Designing a minibinder against a Paenibacillus histidine phosphatase family protein

Target sequence: MDFIFIRHGHGEHLNDYPNRLNTLHPSLTEYGKFQVSQLRNKIKMDPDDLVLVSPTKRTIETYGDTEILDFKLDCWKEGINRIEQDIFEGFAKRLIDWIGESYKKIFIISHDGTITNYRILLGEKGLTRKDFLGEAGVYRMKL

Starting binder: QEEKVLFYLYVYRPSDGTPDYVLLLVKDSDGNYSLKPIRIRRNGRSIRSILSRIRRVSRIFFFD

A model of the two together, with the target as the first chain:
Amino acid sequence: MDFIFIRHGHGEHLNDYPNRLNTLHPSLTEYGKFQVSQLRNKIKMDPDDLVLVSPTKRTIETYGDTEILDFKLDCWKEGINRIEQDIFEGFAKRLIDWIGESYKKIFIISHDGTITNYRILLGEKGLTRKDFLGEAGVYRMKL
Amino acid sequence: QEEKVLFYLYVYRPSDGTPDYVLLLVKDSDGNYSLKPIRIRRNGRSIRSILSRIRRVSRIFFFD
């Protein structure tokens, strides 16, 4: 079973860095939309695959859903955007158990630090900040 | 007893414009975590109806 991690495209909160990190529900920029259009040419999703999407506007837009218009995750301030480690581990372990083993590919459309934490939980060693995905970056793990 | 929604995500089948599930991470009053899948498509539930039940996310977090 393959895990395919995708970081969202360039978001509005990253323009004029770091002055816009508290932007509420940042959309993809025009450059971010371009990155995502190129990403869609490289990625093949089969009908029986599973796609897990973080509920932020930028990750929803990266997947291409146009129906979701209400967003509850809004903690964007510097220092607030970090995942508490014990909450993430509890969530991710239960998520992996819930997914099971019946899928060929699991796509996870998420964020740079969150993806790295998934990779660590799934057994990768020695990861540092240099291993974080760039915007619209793709990382594949075979399990 | 009040369950707190700590986090959620959407689950899709490819080519679908609407998720099949909303997965909720909840914490009960005893401090126990559970993952609650809420099926959207089979039950005819709207995402808006599900999100209206999530009045306060007690902790919201993610990275860039």
């Amino acid at each position: 079973m393959d895990f395919i991690f995708i970081r969202h495209g360039h978001g509005e909160h990253l323009n004029d860095y770091p002055n816009r990190l508290n932007t509420l529900h940042p959309s993809l920029t025009e450059y971010g939309k371009f990155q995502v259009s190129q990403l869609r040419n490289k990625i093949k999703m089969d009908p029986d695959d599973l796609v897990l999407v973080s509920p932020t506007k930028r990750t929803i837009e990266t997947y291409g859903d146009t129906e979701i218009l209400d967003f509850k995750l809004d903690c964007w301030k510097e220092g607030i955007n970090r995942i508490e480690q014990d909450i993430f581990e509890g969530f991710a372990k239960r998520l992996i158990d819930w997914i099971g083993e019946s899928y060929k590919k699991i796509f996870i459309i998420s964020h740079d630090g969150t993806i790295t934490n998934y990779r660590i939980l799934l057994g990768e060693k020695g990861l540092t900040r240099k291993d974080f995905l760039g915007e619209a970056g793709v990382y594949r793990m075979k399990l | 007893q009040e369950e707190k929604v700590l986090f959620y995500l959407y689950v899709y089948r490819p080519s679908d414009g609407t998720p099949d599930y909303v997965l909720l991470l909840v914490k009960d009053s005893d401090g126990n975590y559970s993952l609650k899948p809420i099926r959207i498509r089979r039950n005819g539930r709207s995402i808006r109806s599900i999100l209206s039940r999530i009045r306060r996310v007690s902790r919201i977090f993610f990275f860039d």

All structures and binding changes here are computed predictions, not laboratory measurements.

1. The first mutant is Asp16Trp+Arg59Phe+Phe62Tyr. In the starting binder, our current lead, the Asp16 backbone hydrogen-bonds to target Tyr63, Arg59 grazes target Glu84, and Phe62 rests on target Trp76. The short version: likely no change in predicted binding, so the lead stays. The new side chains meet the target at Arg40 and Tyr63, Glu84 and Ile87, and Gly79, respectively, apparently an even trade.

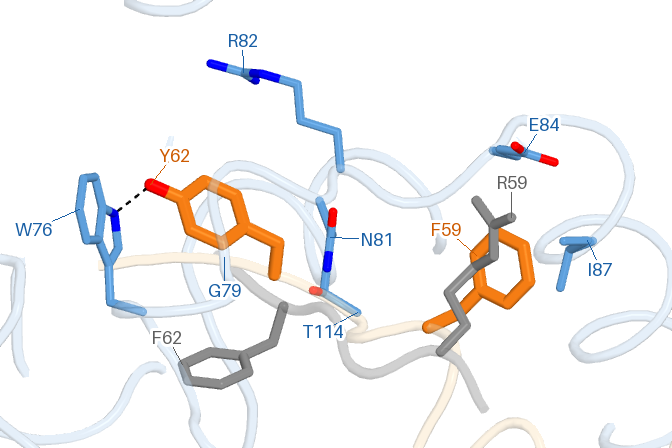
Phe62Tyr and Arg59Phe near target Trp76, Gly79 and Glu84, with old side chains gray, new ones orange and target residues blue. These views use one predicted model apiece and draw its polar contacts as dashes; only those that persist from model to model count as bonds in the text.

2. Phe7Trp+Tyr10Val+Val11Tyr alters the first strand. Phe7 touches target Leu73 and Phe91, Tyr10 covers target Pro55, Ile60 and Ile68, and Val11 meets target Leu50, Leu52 and Trp98. If you make these mutations, predicted binding goes down. Trp7 reaches target Pro55 and Ile83, Tyr11 keeps the valine's partners, and Val10 loses Pro55. Removing the ring at position 10 may hurt, but that change isn't isolated.

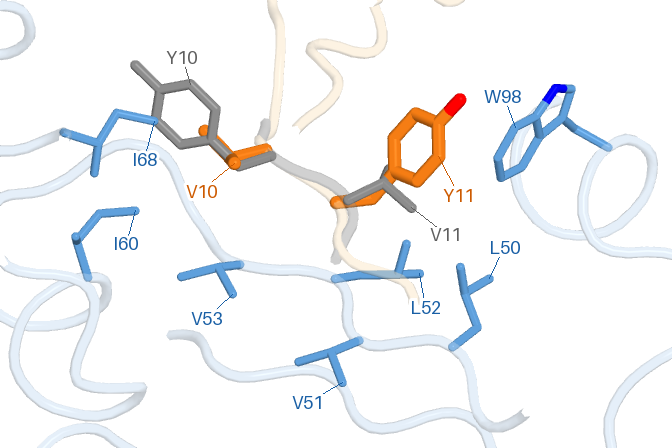
Tyr10Val and Val11Tyr with target Val53, Ile60, Ile68 and Trp98.

3. Next is Phe7Gln+Tyr12Phe+Ser15Arg. Phe7 touches target Leu73 and Phe91, Ser15 has no stable partner, and first-strand Tyr12 lies against target Val53 and Tyr63 while hydrogen-bonding to Asp65. This mutant is predicted to associate more readily and becomes the current lead. Gln7 keeps only Phe91, and Arg15 brushes Tyr63. Phe12 exchanges Asp65 for target Thr66 and Ile68, while binder Gly17 and Thr18 gain hydrogen bonds to target Glu67. Losing the hydroxyl may let the ring and following loop settle, though no single mutation can take the credit.

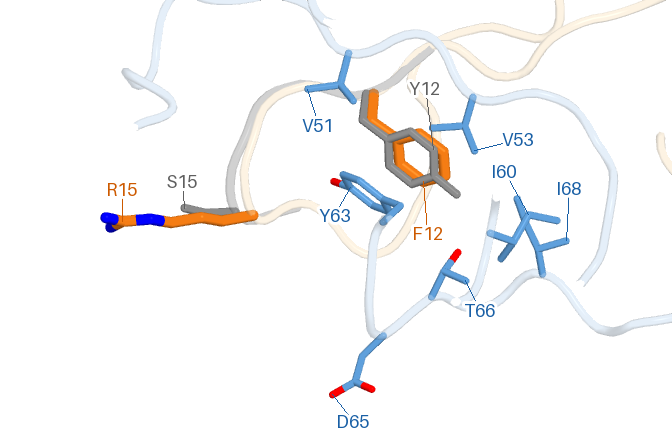
Tyr12Phe and Ser15Arg with target Tyr63, Asp65, Thr66 and Ile68.

4. Phe12Tyr+Tyr21Glu+Arg55Glu changes the ring beside target Thr66 and Ile68, a second-strand tyrosine on target Trp98, and a loop arginine with no regular partner. It yields a binder expected to grip less firmly than the current lead. Tyr12 returns to target Asp65, and Glu21 hardly reaches Trp98. Either loss of packing could be responsible.

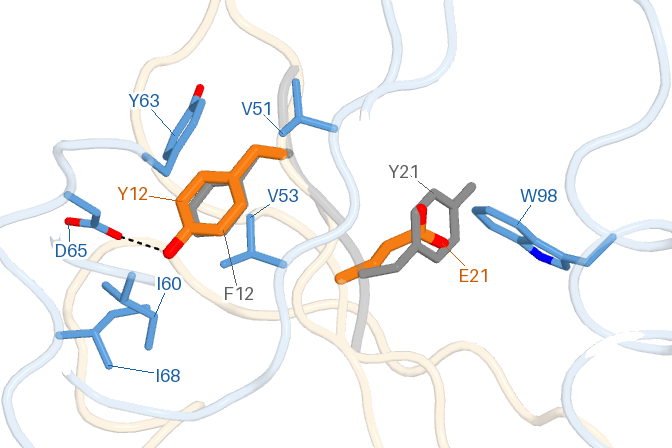
Phe12Tyr and Tyr21Glu with target Asp65, Ile68 and Trp98.

5. Tyr21Phe removes just the hydroxyl from the ring lying on target Trp98. In short, predicted binding is much worse. Phe21 still touches Trp98, but binder Val11 loses it, and contacts with target Lys72 and Tyr63 drop out elsewhere. The local contacts don't explain so large an effect.

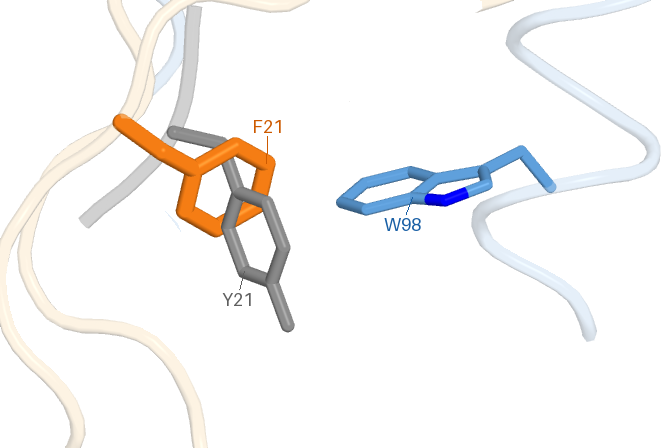
Tyr21Phe beside target Trp98.

6. In Tyr8Ile+Pro19Glu+Phe62Ile, the original first-strand tyrosine touches target Pro55 and Lys72, the loop proline touches target Ile68, and Phe62 has no lasting contact in this lead. Make these changes and computed binding falls sharply. The binder shifts: Ile8 keeps only Pro55, Glu19 disengages, Ile62 finds target His111, and binder Tyr10 loses its backbone hydrogen bond to target Val53. Tyr8 or Pro19 may help hold the strand in place.

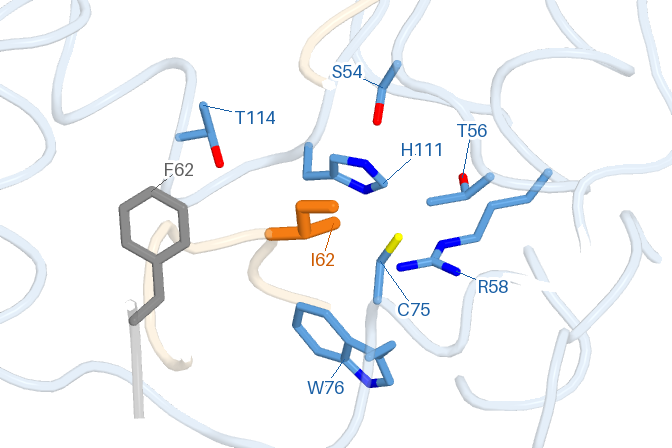
Phe62Ile near target Trp76 and His111, with the old binder laid onto the new pose.

7. Tyr8Glu+Tyr10Phe+Tyr21Arg replaces three tyrosines that together cover target Pro55, Lys72, Ile60, Ile68 and Trp98. The mutant is predicted to associate far less readily than the current lead. No reliable binding arrangement emerges, so I can only suspect that charged side chains suit these largely nonpolar contacts poorly.

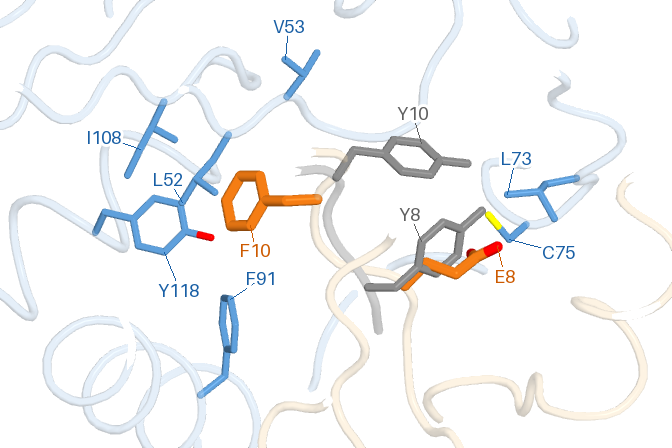
Tyr10Phe and Tyr8Glu with target Leu52, Val53, Leu73 and Phe91.

8. Phe12Leu puts a smaller hydrophobe where the ring meets target Val53, Tyr63, Thr66 and Ile68. The resulting binder has a weaker predicted grip than the current lead. Leu12 preserves backbone pairing with target Val51 but misses Thr66 and Ile68, and the following loop loses its hydrogen bonds to target Glu67. The ring's reach probably supports that loop.

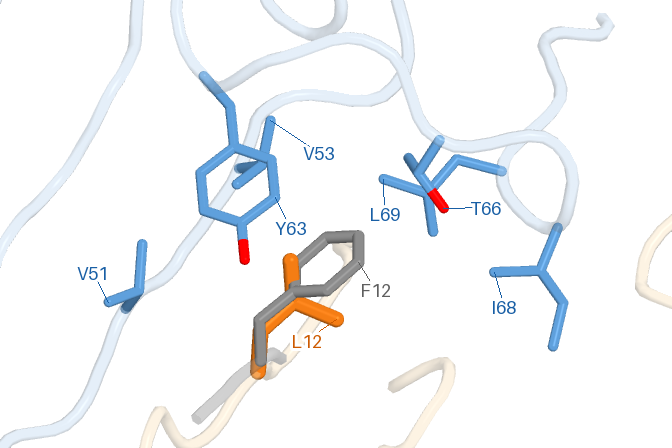
Phe12Leu with target Val51, Tyr63, Thr66 and Ile68.

9. Leu35Glu changes a third-strand residue nestled against target Phe91, Arg94 and Trp98. The short version is much worse predicted binding. The binder can no longer be placed with confidence. Burying a carboxylate between aromatic rings plausibly costs more than pairing with Arg94 could repay.

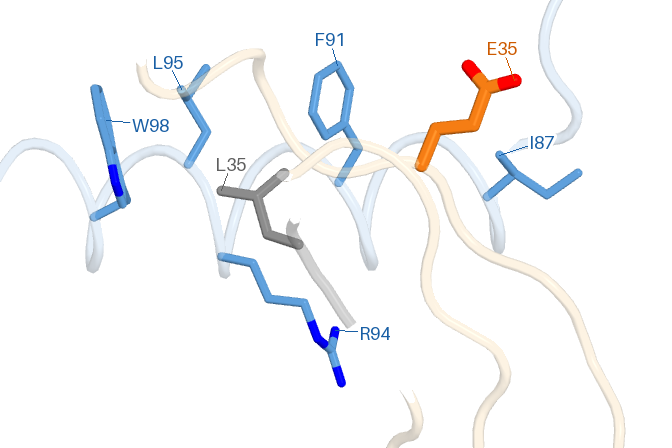
Leu35Glu laid onto the earlier design's pose, near target Phe91, Arg94 and Trp98.

10. Pro37Glu replaces another third-strand contact with target Trp98. If you make it, modelled binding drops steeply. Glu37 hydrogen-bonds to Trp98, while binder Tyr8 loses its packing against target Lys72. The polar bond seems a poor substitute for proline's nonpolar surface or backbone constraint.

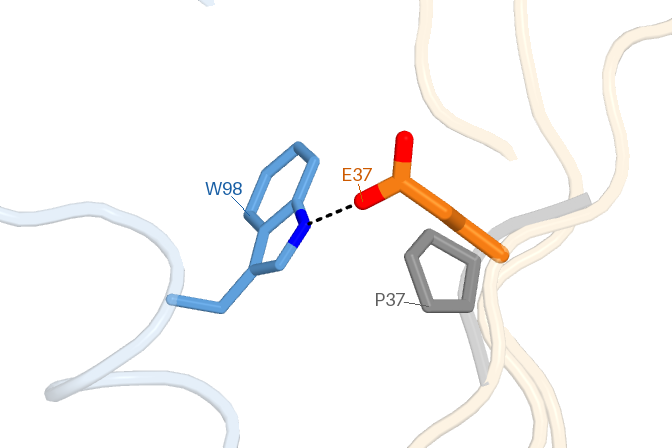
Pro37Glu beside target Trp98.

11. Thr18Lys alters a loop residue that touches and hydrogen-bonds to target Glu67. This mutant is expected to associate less readily than the current lead. Lys18 forms a salt bridge with Glu67, and binder Leu25 loses target Ile87. A flexible charge pair may be worth less here than threonine's compact hydrogen bond.

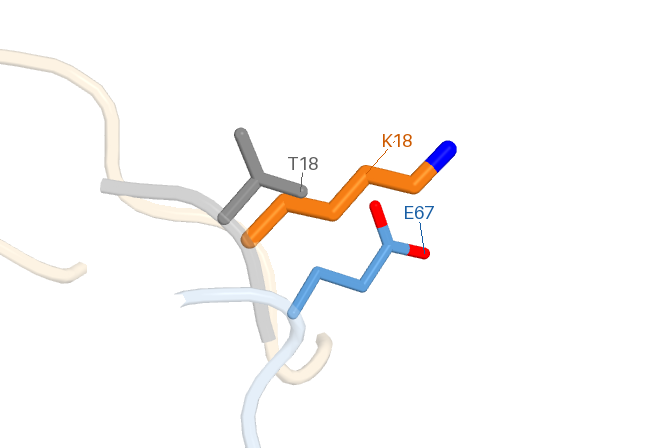
Thr18Lys beside target Glu67.

12. Phe12Tyr+Pro19Ile+Arg55Leu changes two residues touching target Ile68, plus the unengaged arginine. It yields a binder predicted to grip about as firmly as the current lead, which stays. Tyr12 again bonds to target Asp65, Ile19 keeps Ile68, Leu55 remains free, and binder Arg15 gains a backbone bond to target Pro47. Tyrosine is thus tolerated at position 12 in this combination, perhaps through compensation in the loop.

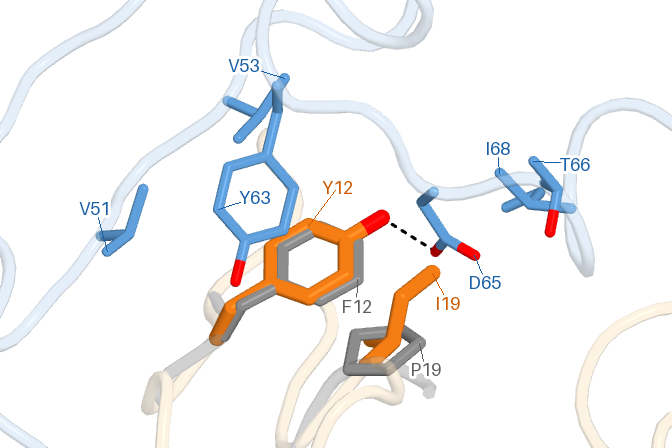
Phe12Tyr and Pro19Ile with target Tyr63, Asp65 and Ile68.

13. Tyr10Phe, now alone, takes the hydroxyl off the ring covering target Pro55, Ile60 and Ile68. Briefly, predicted binding is worse. Phe10 keeps those partners and adds target Leu73, but binder Tyr8 slips off target Lys72, and loop hydrogen bonds to target Tyr63 and Glu67 disappear. The hydroxyl has no evident partner, so its effect may be indirect.

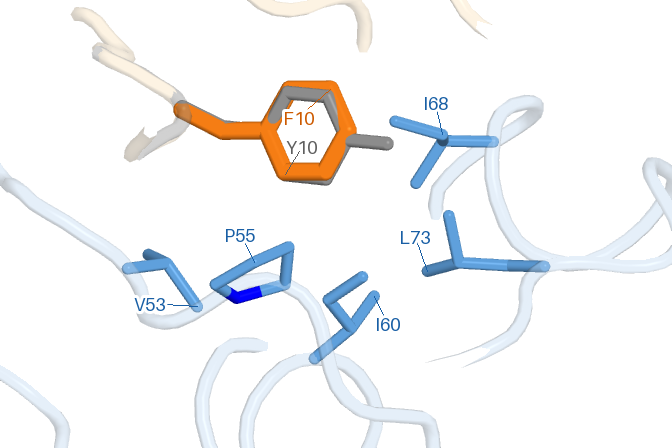
Tyr10Phe with target Pro55, Ile60, Ile68 and Leu73.

14. Next comes Gln7Ile+Val11Lys+Pro14Glu. Gln7 touches target Phe91, Val11 meets target Leu50 and Trp98, and loop Pro14 sits against target Met45, Asp49 and Val51. With these mutations, predicted binding goes down dramatically, leaving no trustworthy arrangement to inspect. The two charges introduced into mostly hydrophobic sites are the likeliest cause.

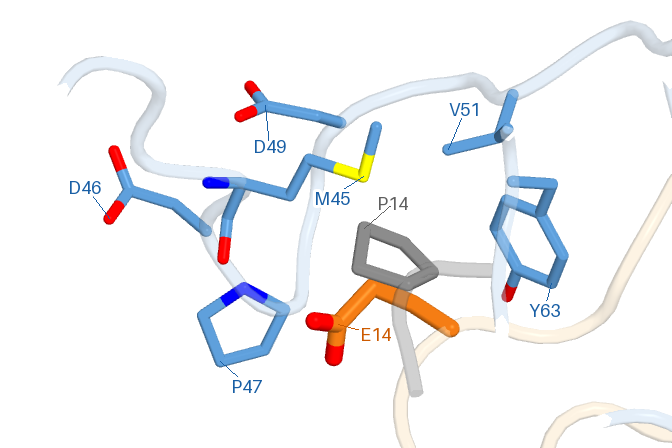
Pro14Glu with target Met45, Asp46, Asp49 and Val51.

15. Leu25Tyr enlarges a second-strand residue resting on target Ile87 and Phe91. The mutant is predicted to associate more readily and becomes the current lead. Tyr25 keeps both partners and adds target Gly90. Glycine leaves a hollow on a helix surface, which the longer, flat side chain probably covers.

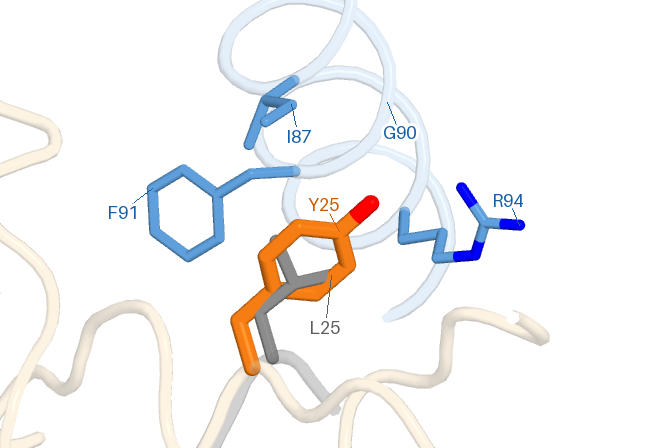
Leu25Tyr with target Ile87, Gly90, Phe91 and Arg94.

16. Tyr10Phe is now made in the new lead, where the tyrosine still covers target Pro55, Ile60 and Ile68. It yields a binder expected to hold the target less firmly. Phe10 adds target Trp76, but binder Tyr8 again loses its packing on target Lys72, and binder Arg13 and Arg15 lose backbone bonds to target Tyr63. The repetition suggests that the hydroxyl influences how the strand and loop sit.

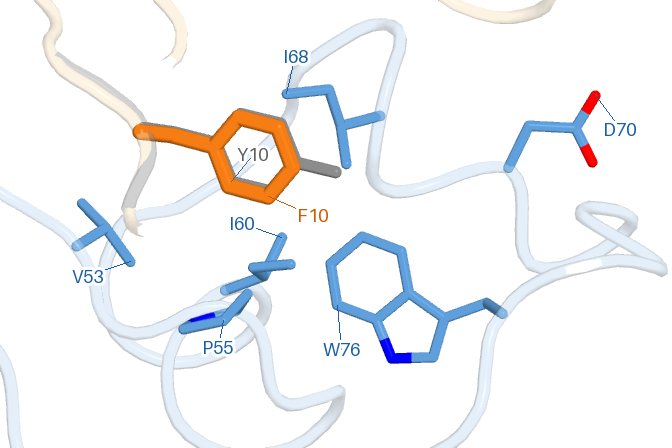
Tyr10Phe with target Pro55, Ile60, Ile68 and Trp76.

The best design overall carries Phe7Gln+Tyr12Phe+Ser15Arg+Leu25Tyr. Its interface is confidently modelled, and it is predicted to bind better than the starting binder.

Final binder: QEEKVLQYLYVFRPRDGTPDYVLLYVKDSDGNYSLKPIRIRRNGRSIRSILSRIRRVSRIFFFD

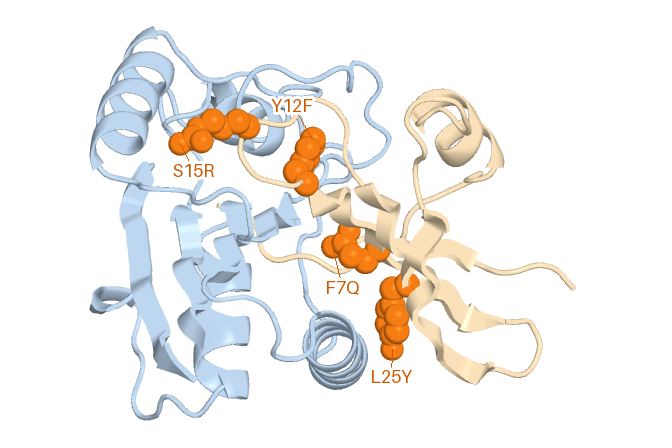
The final complex, with the target pale blue, the binder pale orange and the mutated side chains as orange spheres.

The predictions favor a binder strand that pairs with target Val51 and Val53 through the backbone of positions 12 and 10. They prefer tyrosine to phenylalanine at 10, and phenylalanine to leucine at 12, where tyrosine is sometimes tolerated. In the following binder loop, threonine at 18 suits target Glu67 better than lysine does. Binder Tyr8, Val11, Pro14 and a nonpolar residue at 19 also look worth keeping, although they were changed only in combinations.

Against the target helix bearing Ile87, Gly90, Phe91 and Trp98, the predictions favor tyrosines at binder positions 21 and 25, with nonpolar Leu35 and Pro37 alongside. They argue against putting charges into these hydrophobic contacts, removing the hydroxyl from binder Tyr10 or Tyr21, or assuming that a new salt bridge or hydrogen bond repays the contact it replaces.